Target, a PRC-barrel domain-containing protein from Tersicoccus: MSPDIRIDSLLGRTVLDEAGEKVGKIGQVYLDNENGAPTWVTVKTRGKHAFVPIGLLGHTDDGATVPFSAEVLKDSPEVDVAKDLNRGREDVLYRYYGVTREQADQRASEAGHRYVRPGADDGDSLR

Starting nanobody, numbered sequentially: QVQLVESGGALVQPGGSLRLSCAASGFTDRAWIMRWYRQAPGKEREWVAGMLVALGLTSYEDSVKGRFTISRDDARNTVYLQMNSLKPEDTAVYYCNVHNRKQYWGQGTQVTVSS

Predicted structure:
Amino acid sequence: MSPDIRIDSLLGRTVLDEAGEKVGKIGQVYLDNENGAPTWVTVKTRGKHAFVPIGLLGHTDDGATVPFSAEVLKDSPEVDVAKDLNRGREDVLYRYYGVTREQADQRASEAGHRYVRPGADDGDSLR
Amino acid sequence: QVQLVESGGALVQPGGSLRLSCAASGFTDRAWIMRWYRQAPGKEREWVAGMLVALGLTSYEDSVKGRFTISRDDARNTVYLQMNSLKPEDTAVYYCNVHNRKQYWGQGTQVTVSS
Repeated sequence: MSPDIRIDSLLGRTVLDEAGEKVGKIGQVYLDNENGAPTWVTVKTRGKHAFVPIGLLGHTDDGATVPFSAEVLKDSPEVDVAKDLNRGREDVLYRYYGVTREQADQRASEAGHRYVRPGADDGDSLR
Repeated sequence: QVQLVESGGALVQPGGSLRLSCAASGFTDRAWIMRWYRQAPGKEREWVAGMLVALGLTSYEDSVKGRFTISRDDARNTVYLQMNSLKPEDTAVYYCNVHNRKQYWGQGTQVTVSS
């Protein structure tokens, strides 16, 4: 049984690559404007904030994981973290990672972890 | 050193099929993202298909969905693009792109769809 993951607990969480090496920390979590579901995280690395679809993250006791190398994060398309992520920039990022929005969203909702918002009560955890 | 060699480009009639190959050599690490691009005469290079290797996920540009399939043969370290129901609009040089620690590009293979 995988525990629910509170969205605010993601902030500052260590991100590890497939080899288990630290590649950065989660800086921000983006939510869908219509349903409030988490969609993206930023990973703060040396000199960059990389955007990663939250559906591509795994979670272990040692931190969050990404299914690729630190270099893939470093080479990802630049997005200004001070501005909202628009649909065009999201599409560029999905193509960069080799995935679709639908795959990423499905993985975010059906992975071994469920994300819950801070202050959400028992109604959101019926699953 | 990683080398990418595309092959399989040919002249075919509309409705025909081709399989492109991208043979990768010199890999010591697993490729993380694999992509196919194409460039028609007088046009900008455009993304066609991609694969996130670790999760086995694939994605396609809208105009090729249902007709093209990207796949990988781990044993041969080769990426394929199966192209079915080819149209004149698919005429282009097709490029393989592999992203490990760097991005690597092949030299391209010509696909021509004409009656």

All structures and binding outcomes here come from computation, not from experiment.

## Step 1

In the binder, I33 and R35 rest against the target's Y96, G50 grazes G98, and A54 touches P67. What does I33W+R35E+G50S+A54Y do?

It brings a large predicted loss, with no reliable binding arrangement. Three positions grow and one reverses charge, so crowding or altered electrostatics could be responsible.

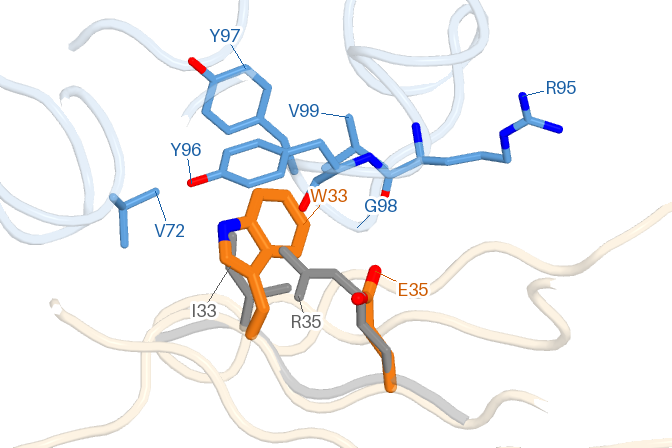
I33W and R35E overlaid on the parent pose near target Y96 and Y97, with old side chains gray, new ones orange and target residues blue. Dashes in these pictures mark polar contacts in a single prediction; the text follows the consensus of the predictions, so the two can differ.

## Step 2

Binder A31 has no steady partner, while I33 contacts target Y96 and Y97, L55 contacts P67 and R107, and L57 contacts V99 and Q103. How does A31P+I33Q+L55I+L57M fare?

Predicted affinity is far lower, and the binder's placement is uncertain. Polar glutamine may suit the two tyrosine rings poorly, or proline may distort CDR1.

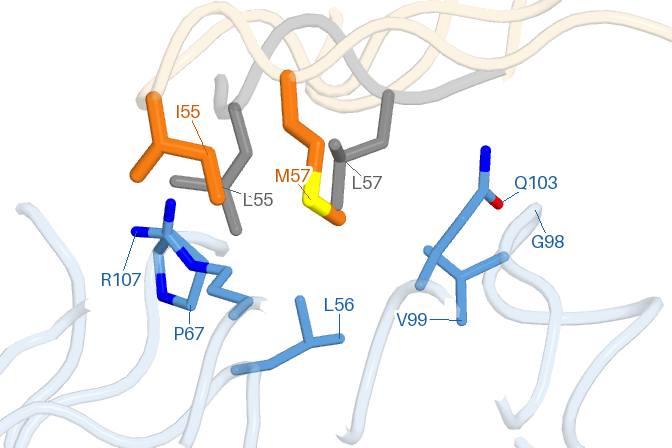
L57M and L55I near target P67, V99 and R107.

## Step 3

Binder S59 hydrogen-bonds to the target's G98 backbone, and R101 brushes E71. What if both change along with the hydrophobic I33 and L57, in I33Y+L57M+S59N+R101Q?

The result is a large predicted loss. Y33 adds target V72, M57 adds R107, and N59 bonds to the V99 backbone instead. However, binder R30 loses its salt bridge to E18, and W32 leaves S69 and V72, suggesting that the new contacts displace useful ones.

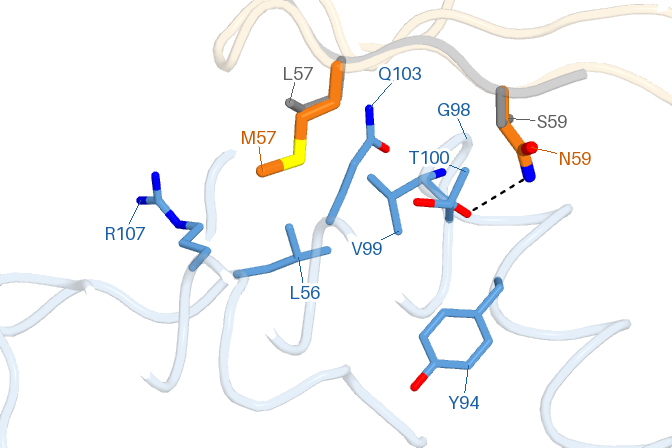
L57M and S59N near target G98, V99, T100 and R107.

## Step 4

Binder T58 hydrogen-bonds through its backbone to target Q103, and H99 bonds to D75 while lying against V72 and Y96. Does I33V+L55V+T58V+H99R help?

It is predicted to be very harmful, and no dependable complex emerges. The shorter valines at 33 and 55 may leave gaps, while arginine may not fit where the histidine ring sits.

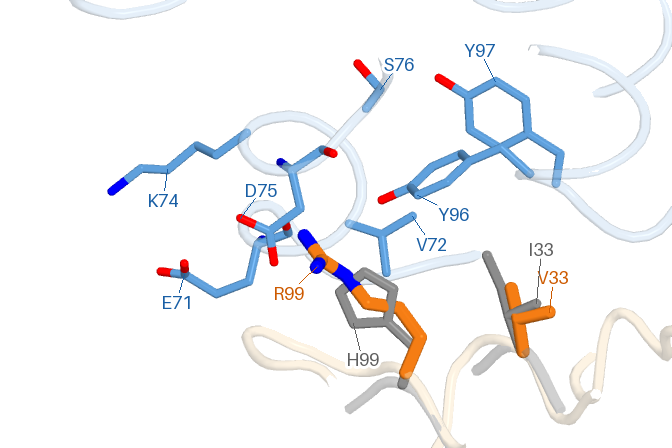
I33V and H99R overlaid on the parent pose near target V72, D75 and Y96.

## Step 5

Binder W32 spans target E18, P67, F68, S69 and V72, while L52 nestles against L56 and V99. What follows from W32F+G50P+L52E+L55I?

Predicted affinity is much lower, with the docking unresolved. Burying glutamate against hydrophobic side chains is one plausible cost, and proline's constraint on the backbone is another.

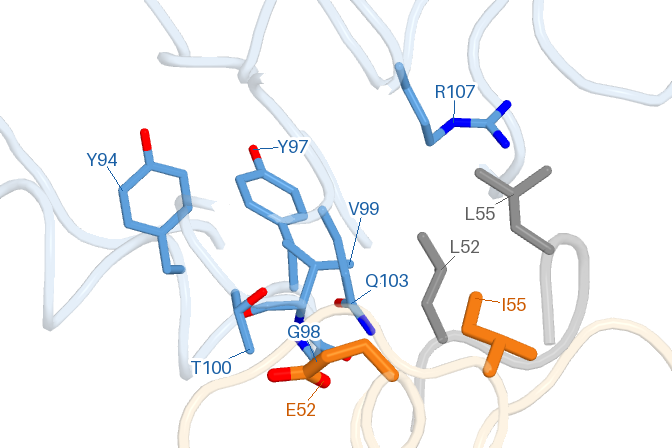
L52E and L55I overlaid on the parent pose near target V99 and R107.

## Step 6

Binder R35 hydrogen-bonds to the target's Y96 backbone, and L55 lies against P67 and R107. How does R35Y+L55F compare?

This is a predicted loss. Y35 preserves the hydrogen bond and F55 reaches target L56, but binder R30 and W32 both let go of E18, and W32 also leaves P67. The cost may lie in this disturbance of CDR1 rather than in either ring's own fit.

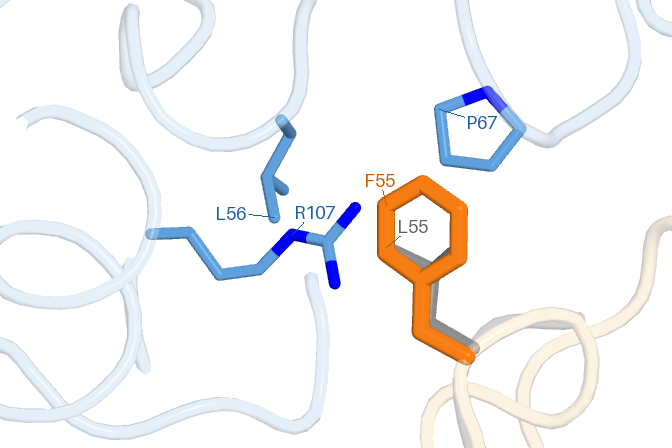
L55F beside target L56, P67 and R107.

## Step 7

Binder I33 meets target Y96 and Y97, and S59 bonds to the G98 backbone. What is the effect of I33G+S59D?

A large loss is predicted, without a trustworthy pose. Glycine removes a hydrophobic side chain, and aspartate normally cannot donate a hydrogen bond to a backbone carbonyl. Either could matter.

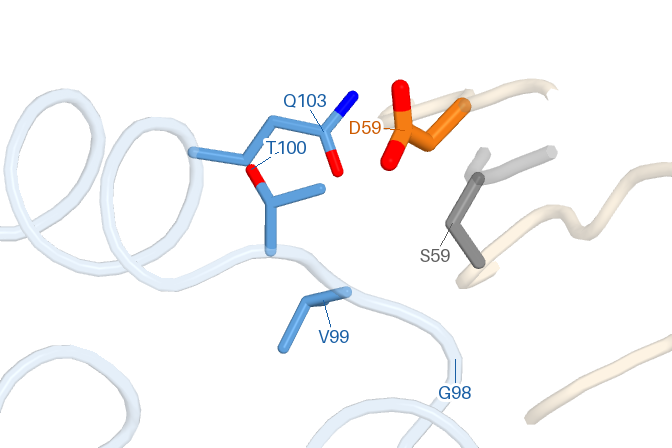
S59D near target G98, V99 and T100.

## Step 8

Binder W32 contacts target E18, P67 through S69, and V72, whereas N100 only skims S69, E71 and V72. What happens with W32Y+N100S?

There is a predicted gain, and this becomes the parent sequence. Y32 has no steady partner, but S100 makes a backbone hydrogen bond to target S69. Binder A31 now touches E18 and L52 reaches P67, although R30 loses its salt bridge. Smaller side chains may let the loops settle differently.

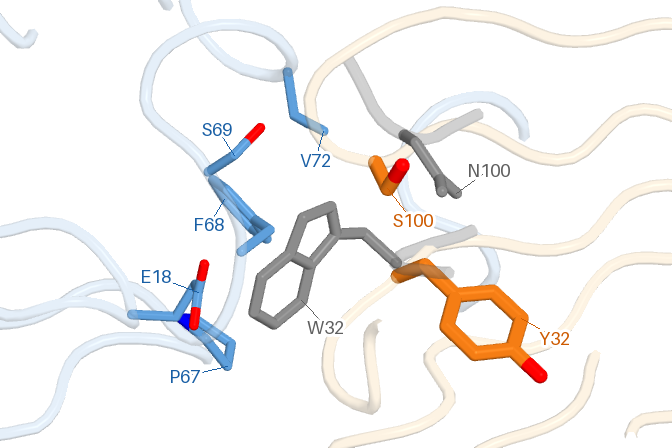
W32Y and N100S near target E18, F68, S69 and V72.

## Step 9

Binder A31 now touches target E18, and A54 touches P67. Does enlarging both with A31R+A54L pay off?

Predicted affinity is lower. R31 forms a salt bridge with target D17 and reaches F68, while L54 adds E18. These contacts do not explain the loss, though an exposed salt bridge often contributes little because water competes for both charges.

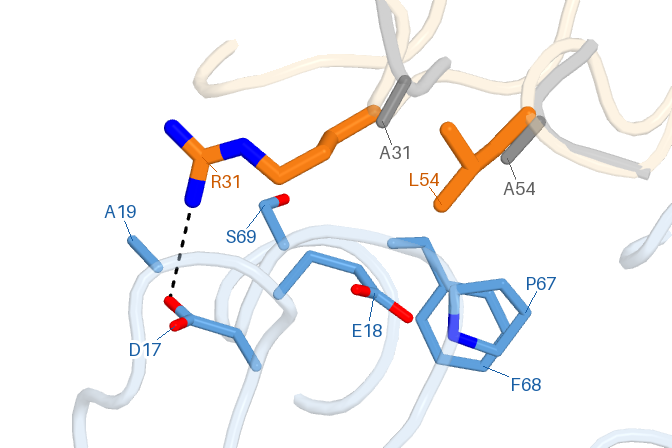
A31R and A54L near target D17, E18, P67 and F68.

## Step 10

Binder L57 rests on target V99 and Q103, while R101 grazes S69 and E71. What does L57V+R101I change?

It is predicted to be harmless but no improvement, so the parent sequence stays. Both new residues touch the target only lightly. Binder R30 regains its E18 salt bridge and Y32 meets F68 and S69, while A31 and S100 lose their contacts. These shifts may roughly cancel.

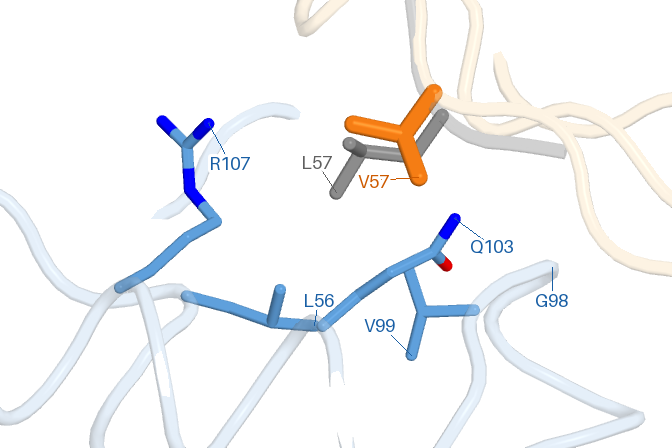
L57V near target V99, Q103 and R107.

## Step 11

Binder R35 bonds to target Y96, G50 sits by G98, L57 contacts V99, and T58 bonds to Q103. How does R35L+G50N+L57I+T58E fare?

It is predicted to be very harmful, leaving no credible bound arrangement. Leucine cannot supply a side-chain hydrogen bond to Y96, and asparagine may need room that glycine does not.

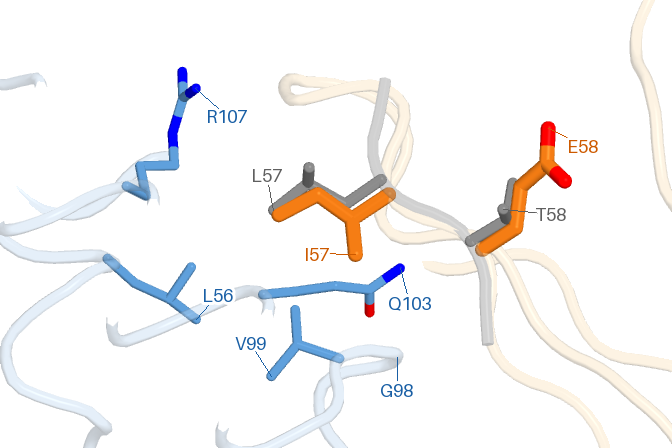
L57I and T58E near target V99, Q103 and R107.

## Step 12

Binder L52 contacts target L56, P67 and V99. What if it changes together with the partners of target Y96 and Q103, in R35G+L52I+L57F+T58I?

Predicted affinity falls steeply, and the pose is unreliable. Glycine gives up the side chain that meets Y96, and isoleucine's branching near the backbone may fit poorly at 52. Individual contributions cannot be separated.

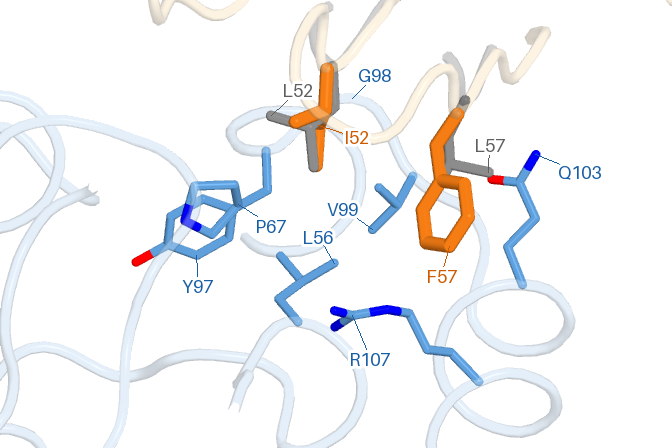
L52I and L57F near target L56, P67 and V99.

## Step 13

Binder R35 still bonds to the target's Y96 backbone, and L52 sits among L56, P67 and V99. Is R35F+L52V tolerated?

No, the predicted loss is large, and the binder finds no convincing position. Phenylalanine lacks the hydrogen-bond donor that arginine and tyrosine share, and valine may be too short to fill the leucine's place.

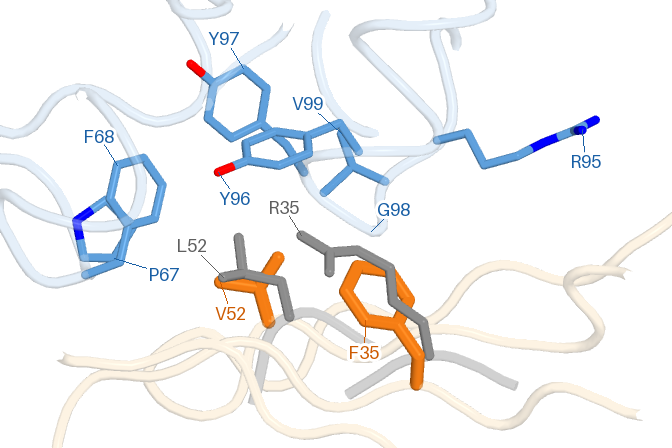
L52V and R35F near target P67, Y96 and V99.

## Step 14

Binder A31 touches target E18, I33 contacts V72 and Y97, L55 contacts P67 and R107, and S100 bonds to S69. What comes of A31Y+I33L+L55W+S100Y?

Predicted affinity is lower. Y31 adds target P67 and F68, L33 adds Y96, W55 adds L56, and Y100 keeps the backbone bond. The contacts offer no clear explanation, but a broader footprint evidently does not ensure a better prediction.

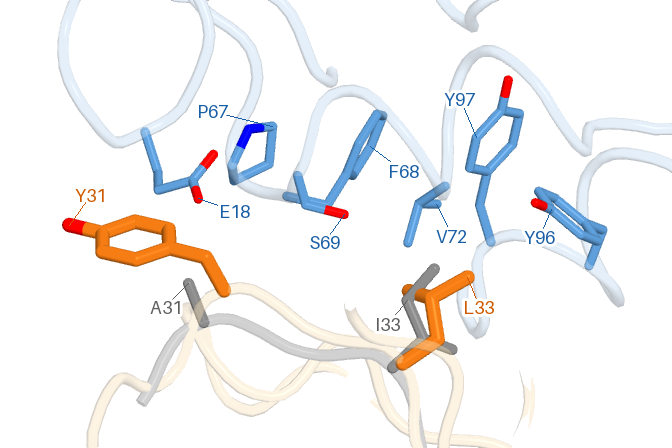
I33L and A31Y near target E18, F68, V72 and Y96.

## Step 15

Binder R35 meets target Y96, while leucines 52, 55 and 57 cover L56, P67, V99, Q103 and R107. What does R35D+L52K+L55R+L57M do?

A large predicted loss follows, with no well-defined complex. Lysine and arginine would bring charge onto a largely hydrophobic patch, with R55 facing the like-charged target R107. Aspartate at 35 probably also forfeits the Y96 bond.

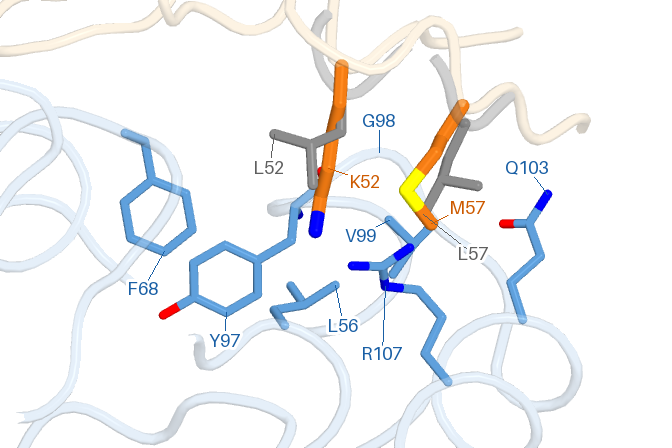
L52K and L57M overlaid on the parent pose near target L56, V99 and R107.

## Step 16

Binder G50 lies by target G98, L57 contacts V99, S100 bonds to S69, and R101 brushes E71. How does G50D+L57I+S100R+R101L compare?

It is predicted to be very harmful, and the binding mode is uncertain. Every variant so far that replaces G50 behaves this way, hinting at a tight space, although other replacements always accompany it.

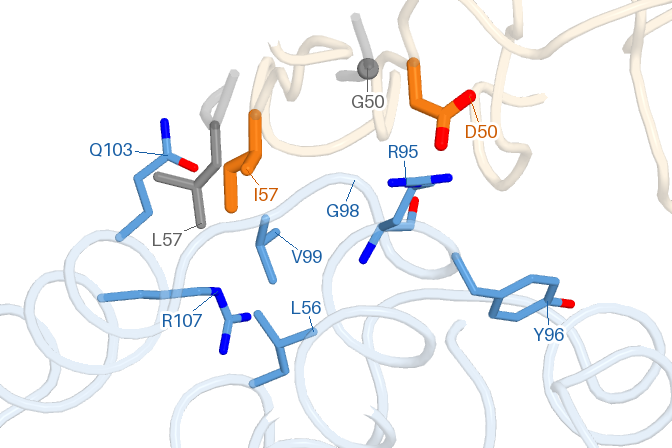
L57I and G50D near target G98, V99 and Q103.

## Step 17

Binder L55 contacts target P67 and R107, while K102 has no steady partner. What is the outcome of L55F+K102G?

Predicted affinity is higher, and both replacements join the parent sequence. F55 adds target L56, while G102 makes no steady contact. Binder R30 recovers its E18 salt bridge and Y32 meets F68 and S69, though A31, I33 and S100 each lose a contact.

The ring may cover the hydrophobic patch better, or glycine may relax CDR3. L55F was also part of the predicted loss in step 6, so its context seems to matter.

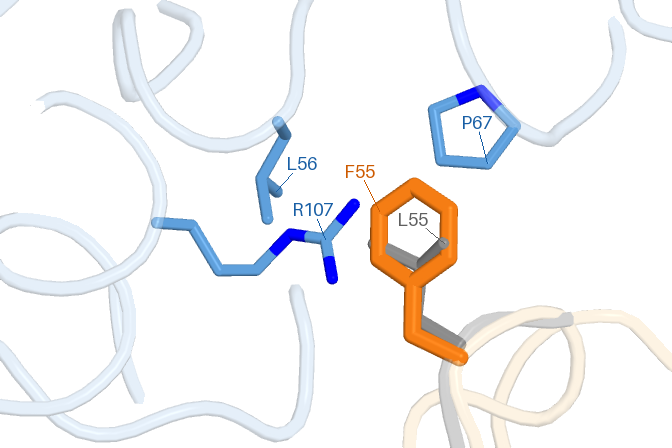
L55F against target L56, P67 and R107.

## Step 18

Binder Y32 lies against target F68, S69 and V72, R35 bonds to Y96, L57 contacts V99 and Q103, and R101 grazes E71. What does Y32N+R35Y+L57F+R101K bring?

It brings a predicted gain, and all four replacements are kept. N32 hydrogen-bonds to target E18 and S69, Y35 preserves the Y96 bond, F57 extends to L56 and R107, and K101 settles against E71. Binder L52 and S100 also gain backbone bonds, to G98 and S69 respectively.

Asparagine plausibly suits this polar edge while phenylalanine fills out the hydrophobic patch, but no single replacement can take the credit.

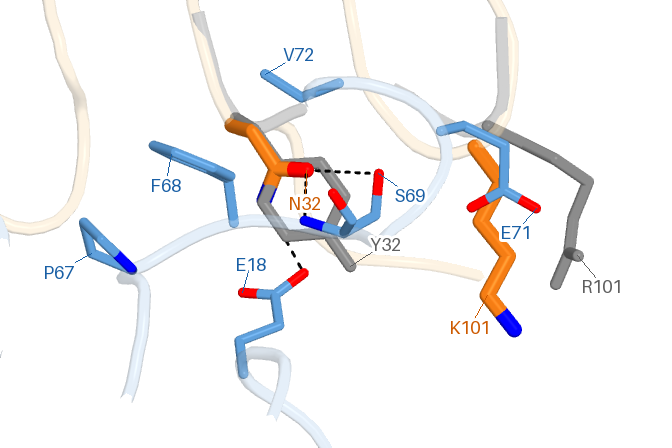
Y32N and R101K near target E18, S69, E71 and V72.

## What the predictions favor

The best design carries W32N+R35Y+L55F+L57F+N100S+R101K+K102G, with a confidently modelled interface and far higher predicted affinity than the start: QVQLVESGGALVQPGGSLRLSCAASGFTDRANIMYWYRQAPGKEREWVAGMLVAFGFTSYEDSVKGRFTISRDDARNTVYLQMNSLKPEDTAVYYCNVHSKGQYWGQGTQVTVSS

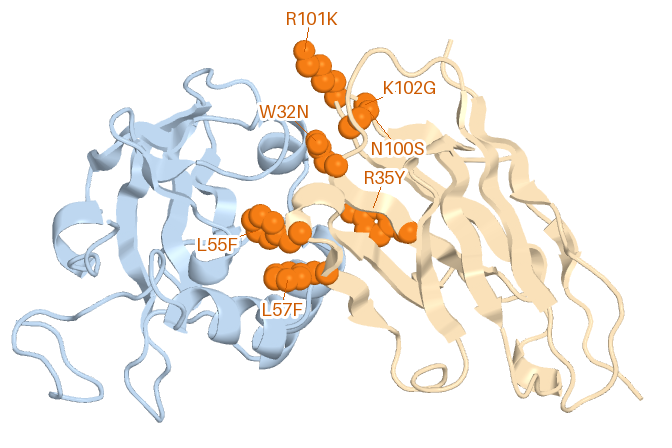
The final complex, with the target pale blue, the binder pale orange and side chains that differ from the start as orange spheres.

The predictions favor hydrophobic cover over target L56, P67 and V99, supplied by binder leucine at 52 and phenylalanines at 55 and 57. Around target V72, Y96 and Y97, they favor isoleucine at 33, a long hydrogen-bond donor such as tyrosine or arginine at 35, and histidine at 99, which also bonds to D75.

At the polar edge formed by target E18, S69 and E71, the favored binder has R30 for a salt bridge, small polar residues at 32 and 100, and lysine at 101. Backbone hydrogen bonds from binder L52 to G98 and from T58 to Q103 support CDR2.

The predictions discourage replacing binder I33, G50 or L52, putting charge on the hydrophobic patch, removing the donor at 35, or adding bulk at 31 and 54. Because replacements always came in groups, these preferences are inferences from combinations.